This post follows a minibinder of 71 residues as it was altered, a mutation or two at a time, against an EthD domain-containing protein from Pseudomonadota. The target sequence may be a single domain of that protein.

Target: MFKMIGLLKRKPGLTHQEFKQYYESHHRVIGEKYLTGRAVKYVRRYLTGFPDIITGKTPEQPYDVVLEIWYPDKATFEKTSVELAAPEVAAEIAADEDKLFDRDKNAFFYLDEHESELTR

Starting binder: SERDDRRAAQLVEQIVSGEKDLDENRPELLAALQAASIEALLAISRRLAGGGPVAKEISQMVYNVLKEKEQ

Co-folded model of the target and the binder:
């Protein structure tokens, strides 16, 4: 399994609710169009920070969503990435990203995952 | 190589910024893109996405090279 994570920052001027609404109603649909039949998992994990106990205010978050995409293997990830590099596809994705993200703050990683057994 | 990858990325940035003319540098750009890794070409493609006419033309060149390397 090849697991990718995106740490994504909402576009300045969007509320958390507006960001989530657009992502789930528009950008998700674009993602599903290109990931269906290729990725095995496509998850958006919206982050809610804990309020500062002294001020009662939540600090500005460096990221608003954790994107998770899993592929069967690295070869499938690379093949999918090449297909998404097609100019028409890349332009569609980039245009929608410009409505949703502060793209310069987005960061992407692949994972080396280690899981503990917590059952007796 | 990392050197080839950096050369391709730097040349793309110089052309997109207007420091170098695309038509005058097209053969050198194509050679640099062909020498770059798939990973570097994908990174360049993502940087160019949503750009103006020059970036769009370079994106097409990058995609053509990616398809050649895939097969």
């Amino acid at each position: 399994m090849f697991k990718m994570i995106g740490l994504l920052k909402r576009k300045p001027g969007l509320t958390h609710q507006e960001f989530k609404q657009y992502y789930e109603s528009h950008h998700r649909v674009i993602g599903e169009k290109y990931l269906t039949g290729r990725a095995v998992k496509y998850v958006r994990r919206y982050l809610t920070g804990f309020p500062d106990i002294i001020t009662g205010k939540t600090p500005e978050q460096p990221y608003d969503v954790v994107l998770e995409i899993w592929y069967p293997d690295k070869a499938t990830f690379e093949k999918t990435s090449v297909e998404l590099a097609a100019p028409e596809v890349a332009a569609e994705i980039a245009a929608d990203e410009d409505k949703l993200f502060d793209r310069d703050k987005n960061a992407f990683f692949y994972l080396d995952e280690h899981e503990s057994e917590l059952t007796r | 190589s990392e050197r080839d990858d950096r050369r391709a990325a730097q040349l793309v940035e110089q052309i997109v910024s207007g420091e170098k003319d695309l038509d005058e540098n097209r053969p050198e750009l194509l050679a640099a893109l062909q020498a770059a890794s798939i990973e570097a070409l994908l990174a360049i493609s993502r940087r160019l996405a949503g750009g103006g006419p020059v970036a769009k033309e370079i994106s097409q060149m990058v995609y053509n090279v990616l398809k050649e390397k895939e097969q």

Every structure and outcome here was computed, not measured: a structure prediction model's interface score stood in for the effect of each sequence change.

The target site is mostly helical. One stretch carries Phe77, Glu78, Lys79, Ser81 and Val82, and leads through Ala85 and Ala86 to Pro87. Beyond lie the small residues Ala90, Ala91, Ala94 and Ala95, then the charged Asp98 and Arg103. Phe108 and Tyr110 sit on neighboring strands.

The starting binder met this surface with its third and fourth helices. On helix 3, Glu39 formed a salt bridge with the target's Lys74 but sat near Glu78, a like charge, while Leu42 covered Ser81 and Val82. On helix 4, Gln60 touched Pro87, Tyr63 spanned Ala85, Ala86 and Pro87, and Leu66 and Glu70 both met Val82. This was the first baseline. Each mutant was compared with the best design so far, and only a better one replaced it.

## Gln60→Val + Tyr63→Ile

Both residues sit on helix 4. In the baseline, Gln60 lay against Pro87, and Tyr63 covered Ala85, Ala86 and Pro87. The double mutant's affinity was predicted to sink far below the baseline's, which stayed in place. Neither new side chain was positioned with confidence. Losing Tyr63's broad aromatic ring may have mattered, but the pair can't be untangled.

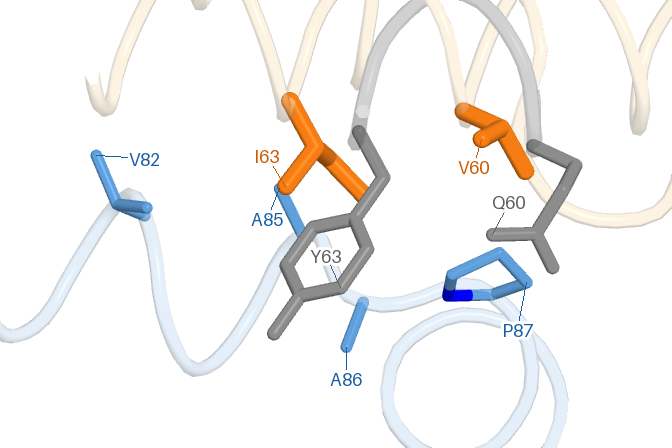
Close-up of Gln60→Val + Tyr63→Ile near Val82, Ala85, Ala86 and Pro87, with the old side chains gray, the new ones orange and the target's residues blue. Here and below, any dashes link polar atoms that lie close in one sampled model; some don't hold up in repeat predictions, and the text doesn't count them.

## Tyr63→His

This mutation took Tyr63 alone, with the same Ala85, Ala86 and Pro87 contacts at stake. In silico, it was expected to lower affinity, and the baseline stood. Yet His63 kept those contacts, added Val82, and its side chain hydrogen-bonded to Val82's backbone. The local contacts don't explain the drop; the loss of Glu39's salt bridge with Lys74 may have contributed.

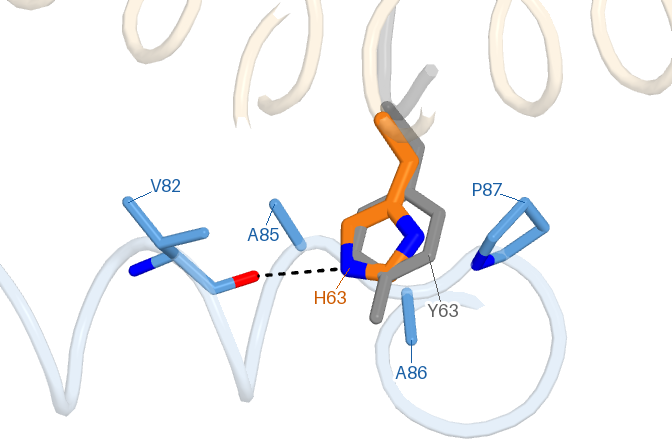
Close-up of Tyr63→His with the target's Val82, Ala85, Ala86 and Pro87.

## Leu42→Gln

Leu42, on helix 3, rested on Ser81 and Val82. The model said this mutation would severely weaken the interface, so the baseline was kept. Gln42 had no reliable predicted position. A likely reason is polarity: an amide is a poor substitute for a greasy side chain beside Val82.

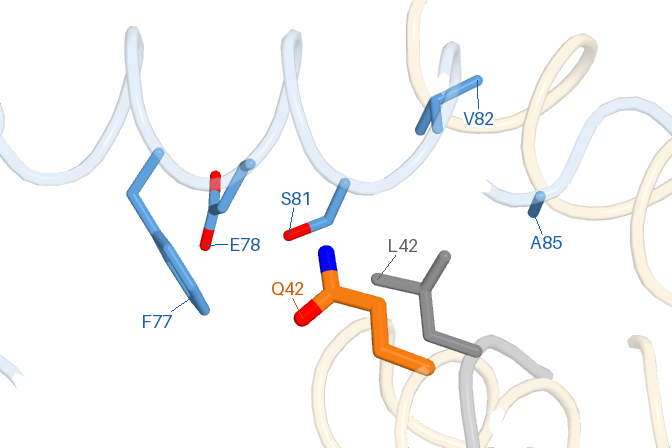
Close-up of Leu42→Gln with the target's Phe77, Glu78, Ser81, Val82 and Ala85.

## Ile38→Phe

Ile38, one turn before Leu42 on helix 3, had no steady contact with the target. With Phe there, predicted affinity went up, and this mutant became the new baseline. Phe38 reached Glu78, Ser81 and Val82. Glu39 swapped its Lys74 salt bridge for a hydrogen bond and packing with Tyr110, and Arg46's backbone hydrogen-bonded to Arg103. Leu42 lost Val82 but kept Ser81. The larger aromatic side chain probably helped by covering surface that Ile had left open.

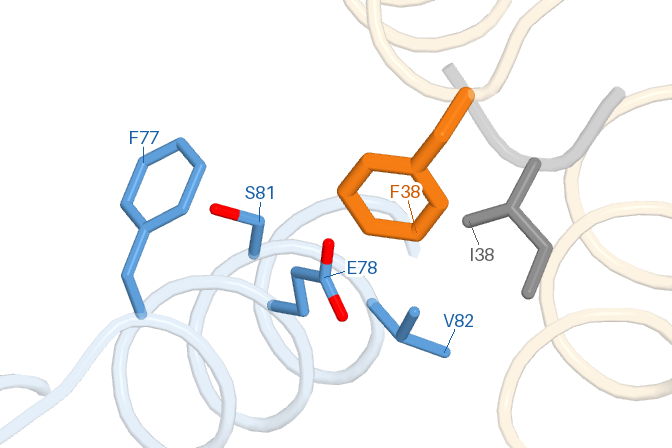
Close-up of Ile38→Phe with the target's Phe77, Glu78, Ser81 and Val82.

## Leu42→Asn

In the new baseline, Leu42 touched only Ser81. The Asn mutation was predicted to be a heavy loss for binding, and the baseline did not change. Asn42 made only glancing contact with Ser81. Being shorter and more polar than Leu, it probably filled the space poorly.

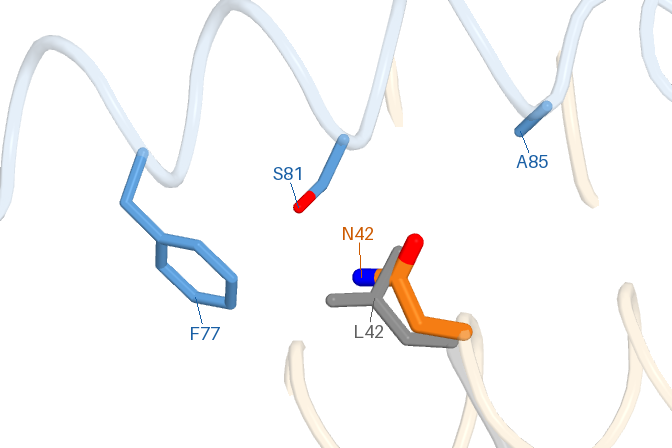
Close-up of Leu42→Asn with the target's Phe77, Ser81 and Ala85.

## Phe38→Leu

This mutation kept position 38 nonpolar but removed the ring that touched Glu78, Ser81 and Val82. The mutant was predicted to underperform the baseline, which remained. Leu38 held on to Glu78 alone, and the contacts of Glu39 with Tyr110 and of Arg46's backbone with Arg103 disappeared. The smaller side chain probably covered too little of the target.

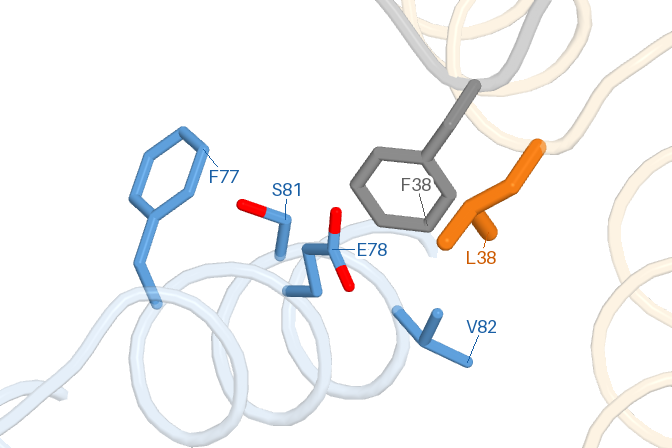
Close-up of Phe38→Leu with the target's Phe77, Glu78, Ser81 and Val82.

## Gly50→Gln

Gly50 lies in the loop between helices 3 and 4, where it only grazed Ala94. The mutant's affinity was predicted to stay about level with the baseline's, so the mutation was not carried forward. Gln50 settled against Ala94 and hydrogen-bonded to Asp98. The cost of holding a flexible polar side chain in place may have offset those contacts.

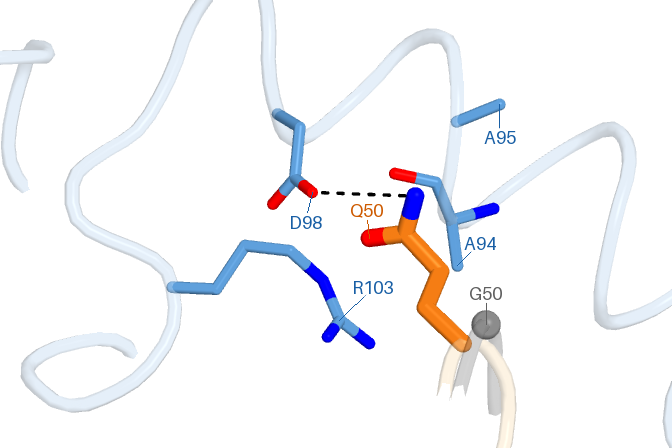
Close-up of Gly50→Gln with the target's Ala94, Ala95, Asp98 and Arg103.

## Ser59→Lys

Ser59, near the start of helix 4, lightly touched Pro87. In silico, Lys was expected to lower affinity sharply, and the baseline held. Lys59 had no steady target contact. Elsewhere, Glu39 returned to Lys74, and to its place near Glu78, while losing Tyr110; Phe38 lost Ser81. A long, charged side chain probably suits the spot beside Pro87 less well than a small one.

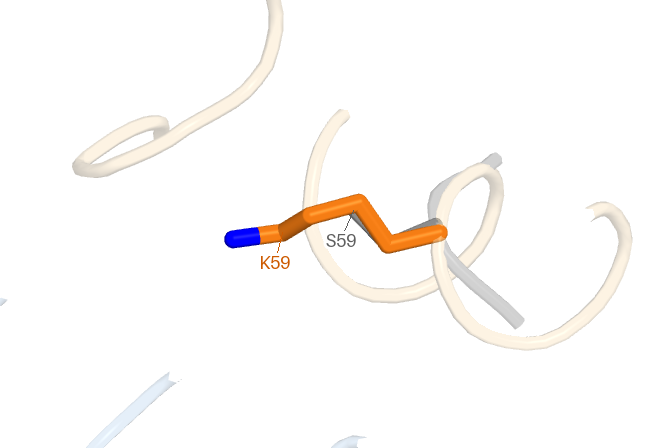
Close-up of Ser59→Lys, with no target residue near enough to be drawn.

## Gly50→Leu

Here the loop glycine, with its faint contact to Ala94, gave way to a nonpolar side chain. The model said this mutation strengthened the interface, and the mutant became the baseline. Leu50 packed against Ala94, Ala95 and Asp98, and Arg46 gained a salt bridge with Glu97. Leu probably suited the small, nonpolar alanines.

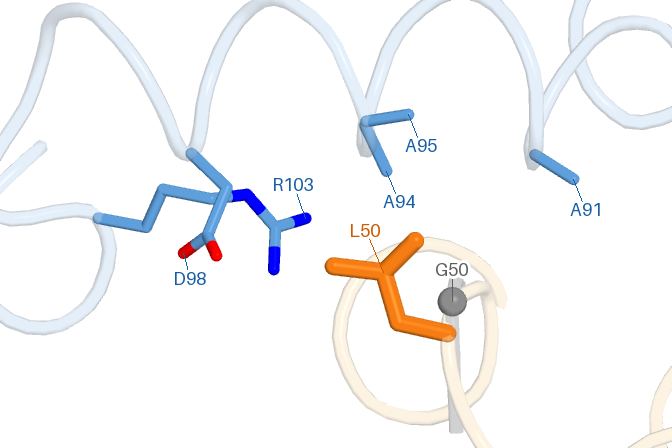
Close-up of Gly50→Leu with the target's Ala91, Ala94, Ala95, Asp98 and Arg103.

## Tyr63→His + Glu70→Leu

In this baseline, Tyr63 covered Val82, Ala85, Ala86 and Pro87, while Glu70, near the end of helix 4, lay on Lys79 and Val82. With both mutations, predicted affinity rose, and the double mutant became the baseline. His63 kept all four contacts and its side chain hydrogen-bonded to Val82's backbone; Leu70 added Glu78 to its predecessor's contacts. Leu may suit Val82 better than a charged Glu, but Glu70→Leu was not tested alone. Tyr63→His alone had looked worse in the starting design, so the credit stays shared.

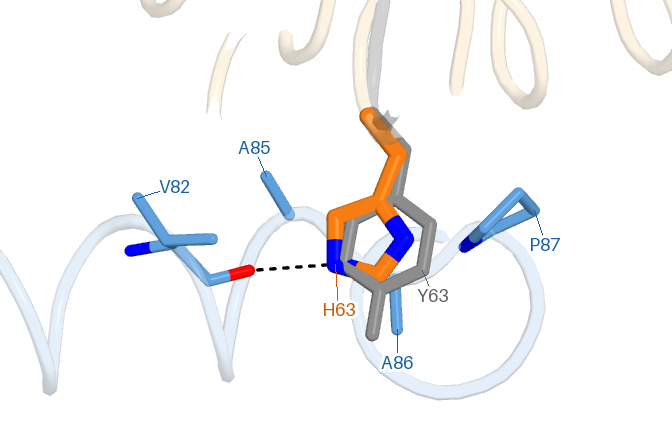
Close-up of Tyr63→His from this double mutant, with the target's Val82, Ala85, Ala86 and Pro87.

## Leu42→Tyr + Lys56→Phe

Leu42 rested on Ser81, and Lys56, on helix 4, had no steady target contact. Together, the mutations were predicted to be a severe loss for binding, leaving the baseline as it was. Tyr42 still touched Ser81 and Phe56 reached Pro87, but Glu39 lost its hydrogen bond to Tyr110. Added bulk may have disturbed the fit, though the pair hides which residue was responsible.

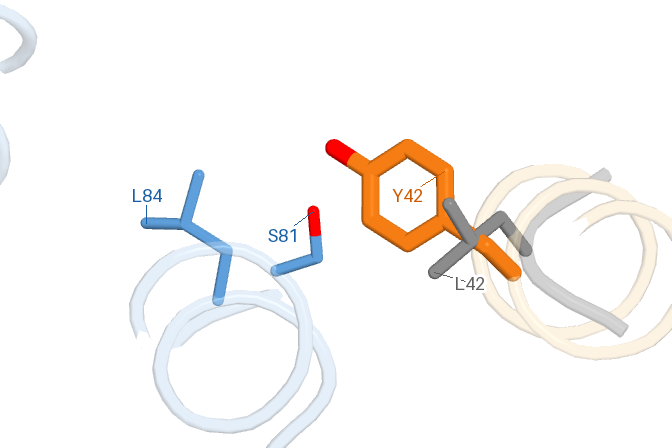
Close-up of Leu42→Tyr with the target's Ser81 and Leu84.

## Arg46→Glu

Arg46, on helix 3, packed against Phe108 while its backbone hydrogen-bonded to Arg103. The Glu mutant was predicted to fall far short of the baseline, which stayed. Both contacts vanished, as did Glu39's with Tyr110. Glu46 instead sat close to the target's Glu97, so repulsion between like charges is a plausible cause.

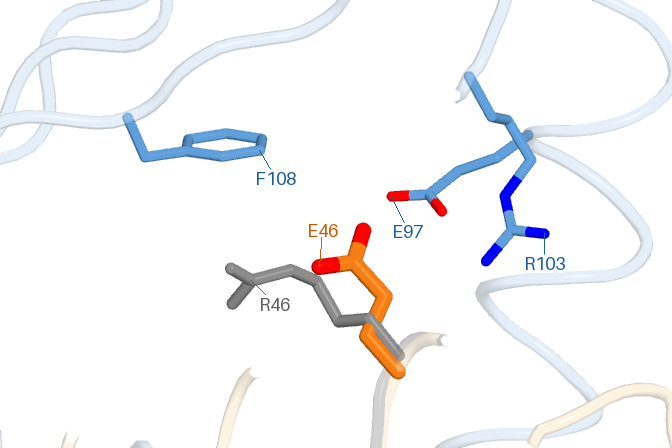
Close-up of Arg46→Glu with the target's Glu97, Arg103 and Phe108.

## His63→Leu

His63 touched Val82, Ala85, Ala86 and Pro87, and its side chain hydrogen-bonded to Val82's backbone. The Leu mutant's affinity was predicted to sink below the baseline's, so His stayed. Leu63 lost the hydrogen bond and Pro87, and contacts from Ser59, Gln60 and Leu66 went too. Leu's side chain cannot hydrogen-bond, which probably accounts for part of the drop.

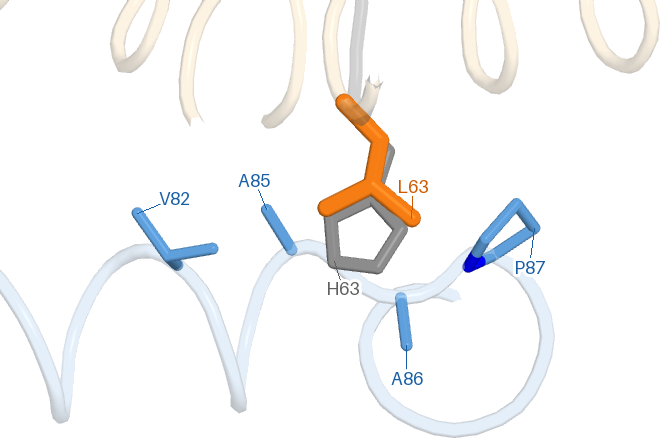
Close-up of His63→Leu with the target's Val82, Ala85, Ala86 and Pro87.

## Arg46→Phe

This mutation replaced Arg46's positive charge with an aromatic ring, again putting its packing on Phe108 at stake. In silico, it was expected to lower affinity, and the baseline remained. The backbone hydrogen bond to Arg103 survived, but Phe46 lay against Arg103 instead of Phe108. Losing a positive charge near Glu97 may have hurt.

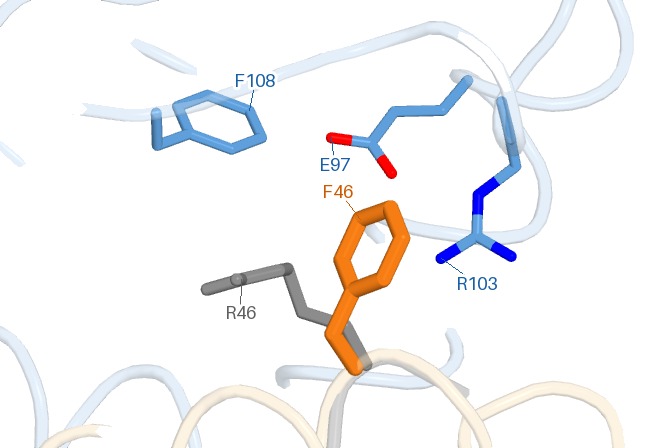
Close-up of Arg46→Phe with the target's Glu97, Arg103 and Phe108.

## Arg46→Ser

Ser tested a small polar side chain in place of the long Arg that reached Phe108. The model said this weakened the interface, and the baseline was retained. Ser46 kept the backbone hydrogen bond to Arg103 and added one from its side chain, but lost Phe108. It was probably too short to replace Arg's packing.

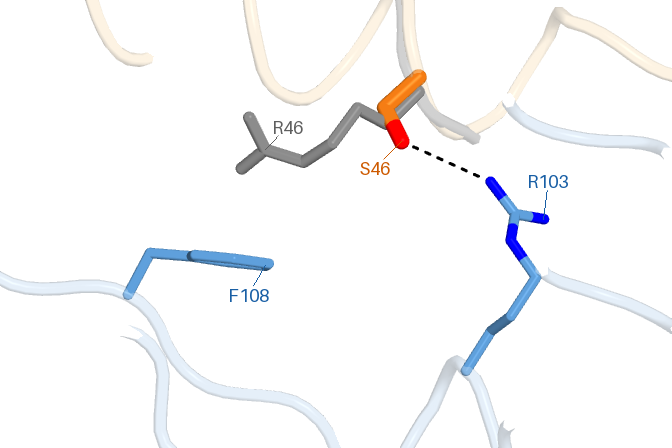
Close-up of Arg46→Ser with the target's Arg103 and Phe108.

## Leu66→Asp + Leu70→Tyr

Both residues sit on helix 4: Leu66 met Val82, and Leu70 touched Glu78, Lys79 and Val82. Under this pair, predicted affinity fell steeply, and the baseline stood. Neither new side chain was placed confidently. A charged Asp facing Val82 is a likely problem, but Tyr70's share is unknown.

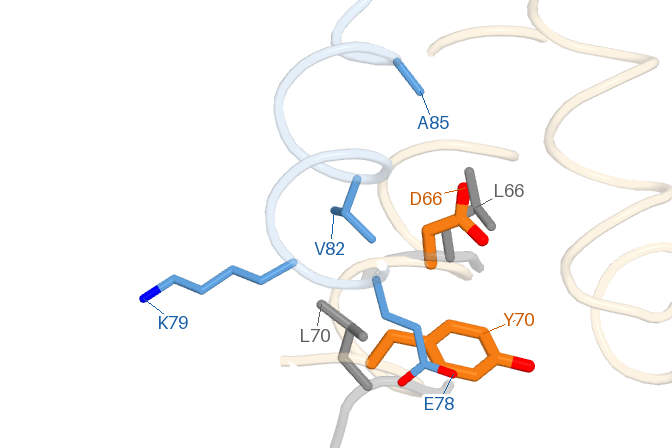
Close-up of Leu66→Asp + Leu70→Tyr with the target's Glu78, Lys79, Val82 and Ala85.

## Leu70→Phe

Here Leu70, with its contacts to Glu78, Lys79 and Val82, was exchanged for an aromatic residue. The mutation was predicted to be roughly neutral for binding, so Leu was kept. Phe70 only brushed Val82. Phe38 gave up Val82 for Phe77, while Gln71 picked up Val82; these shifts may have compensated.

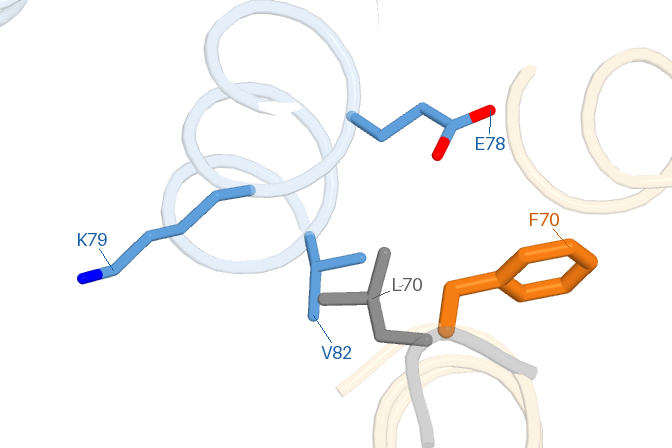
Close-up of Leu70→Phe with the target's Glu78, Lys79 and Val82.

## Leu50→Trp + Lys56→Asn

Leu50 packed on Ala94, Ala95 and Asp98, while Lys56 had no steady contact. The double mutant was predicted to trail the baseline by a wide margin and was dropped. Trp50 traded Ala95 for Arg103, and Asn56 touched nothing steadily. Phe38 lost Ser81, and Glu39 lost Tyr110. Trp may be too bulky beside the alanines, though the pair leaves this open.

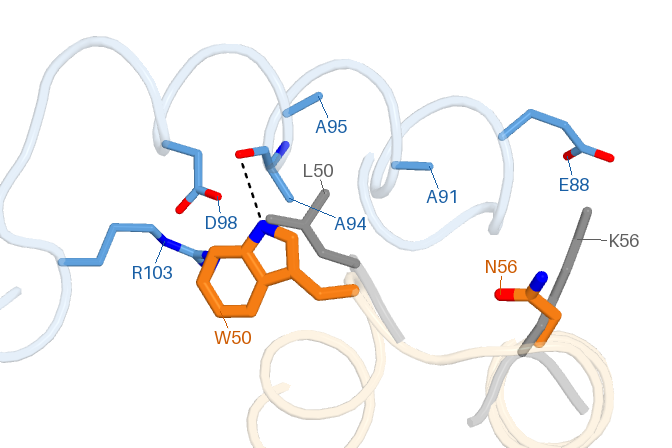
Close-up of Leu50→Trp + Lys56→Asn with the target's Glu88, Ala91, Ala94, Ala95, Asp98 and Arg103.

## Phe38→Tyr

Phe38 covered Glu78, Ser81 and Val82, and Tyr differs from it by a single hydroxyl. Even so, the mutant's affinity was predicted to sink far below the baseline's, and Phe stayed. Tyr38's side chain hydrogen-bonded to Glu78's backbone but lost Ser81. The added polar group probably fit poorly in a spot that favored a purely nonpolar ring.

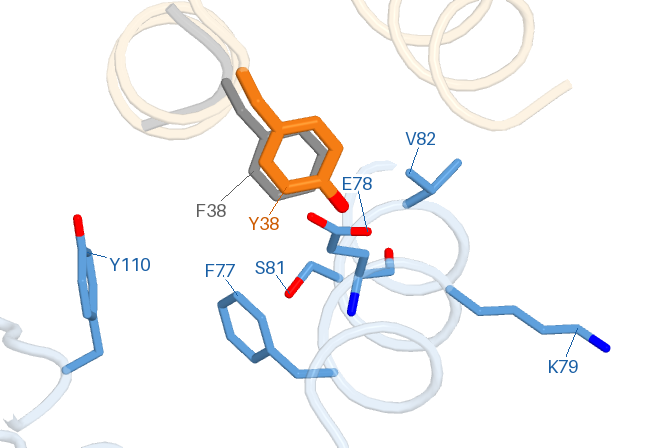
Close-up of Phe38→Tyr with the target's Phe77, Glu78, Lys79, Ser81, Val82 and Tyr110.

## The final design

The best design overall carried Ile38→Phe, Gly50→Leu, Tyr63→His and Glu70→Leu. It was predicted to be far better than the starting binder, with a confidently modelled interface.

Final binder: SERDDRRAAQLVEQIVSGEKDLDENRPELLAALQAASFEALLAISRRLALGGPVAKEISQMVHNVLKEKLQ

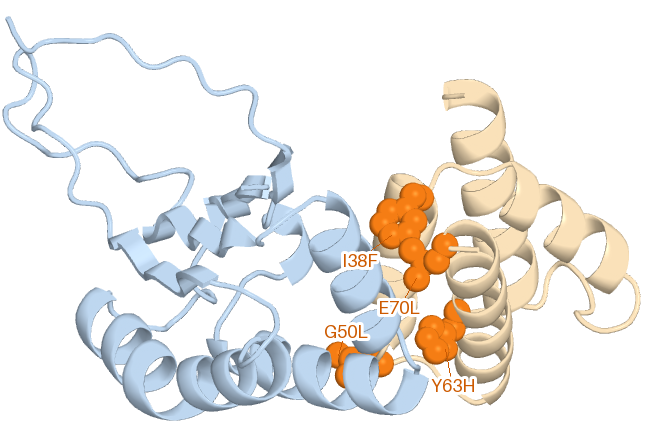
The whole final complex, with the target pale blue, the binder pale orange and the side chains that differ from the start shown as orange spheres.

## What this target wants from a binder

The predictions favor a nonpolar core on helix 3. Position 38 wanted Phe: Ile and Leu covered less, and Tyr's hydroxyl came at a high predicted cost. Position 42 wanted Leu over the polar Gln and Asn; Tyr also fared badly there, but only alongside another mutation.

Position 46 favored Arg, which packed on the target's Phe108. Glu, Phe and Ser all lost that contact, and Glu, placed near the target's Glu97, looked worst. In the loop, position 50 favored a mid-sized nonpolar residue against Ala94 and Ala95. Gln was no better than Gly, and Trp failed as part of a pair.

On helix 4, position 59 favored a small Ser over Lys beside Pro87. Position 63 favored a ring that spans Val82 to Pro87. His beat Leu in the later design, but its advantage over Tyr appeared only together with Leu70. Leu also served well at position 70, with Phe about equal, while Leu66 seems worth keeping nonpolar against Val82, though Asp was tried there only in a pair.

Above all, the predictions advise against putting polar or charged groups where the binder meets Ser81 and Val82, and against counting hydrogen bonds alone: several mutants gained one and still looked worse.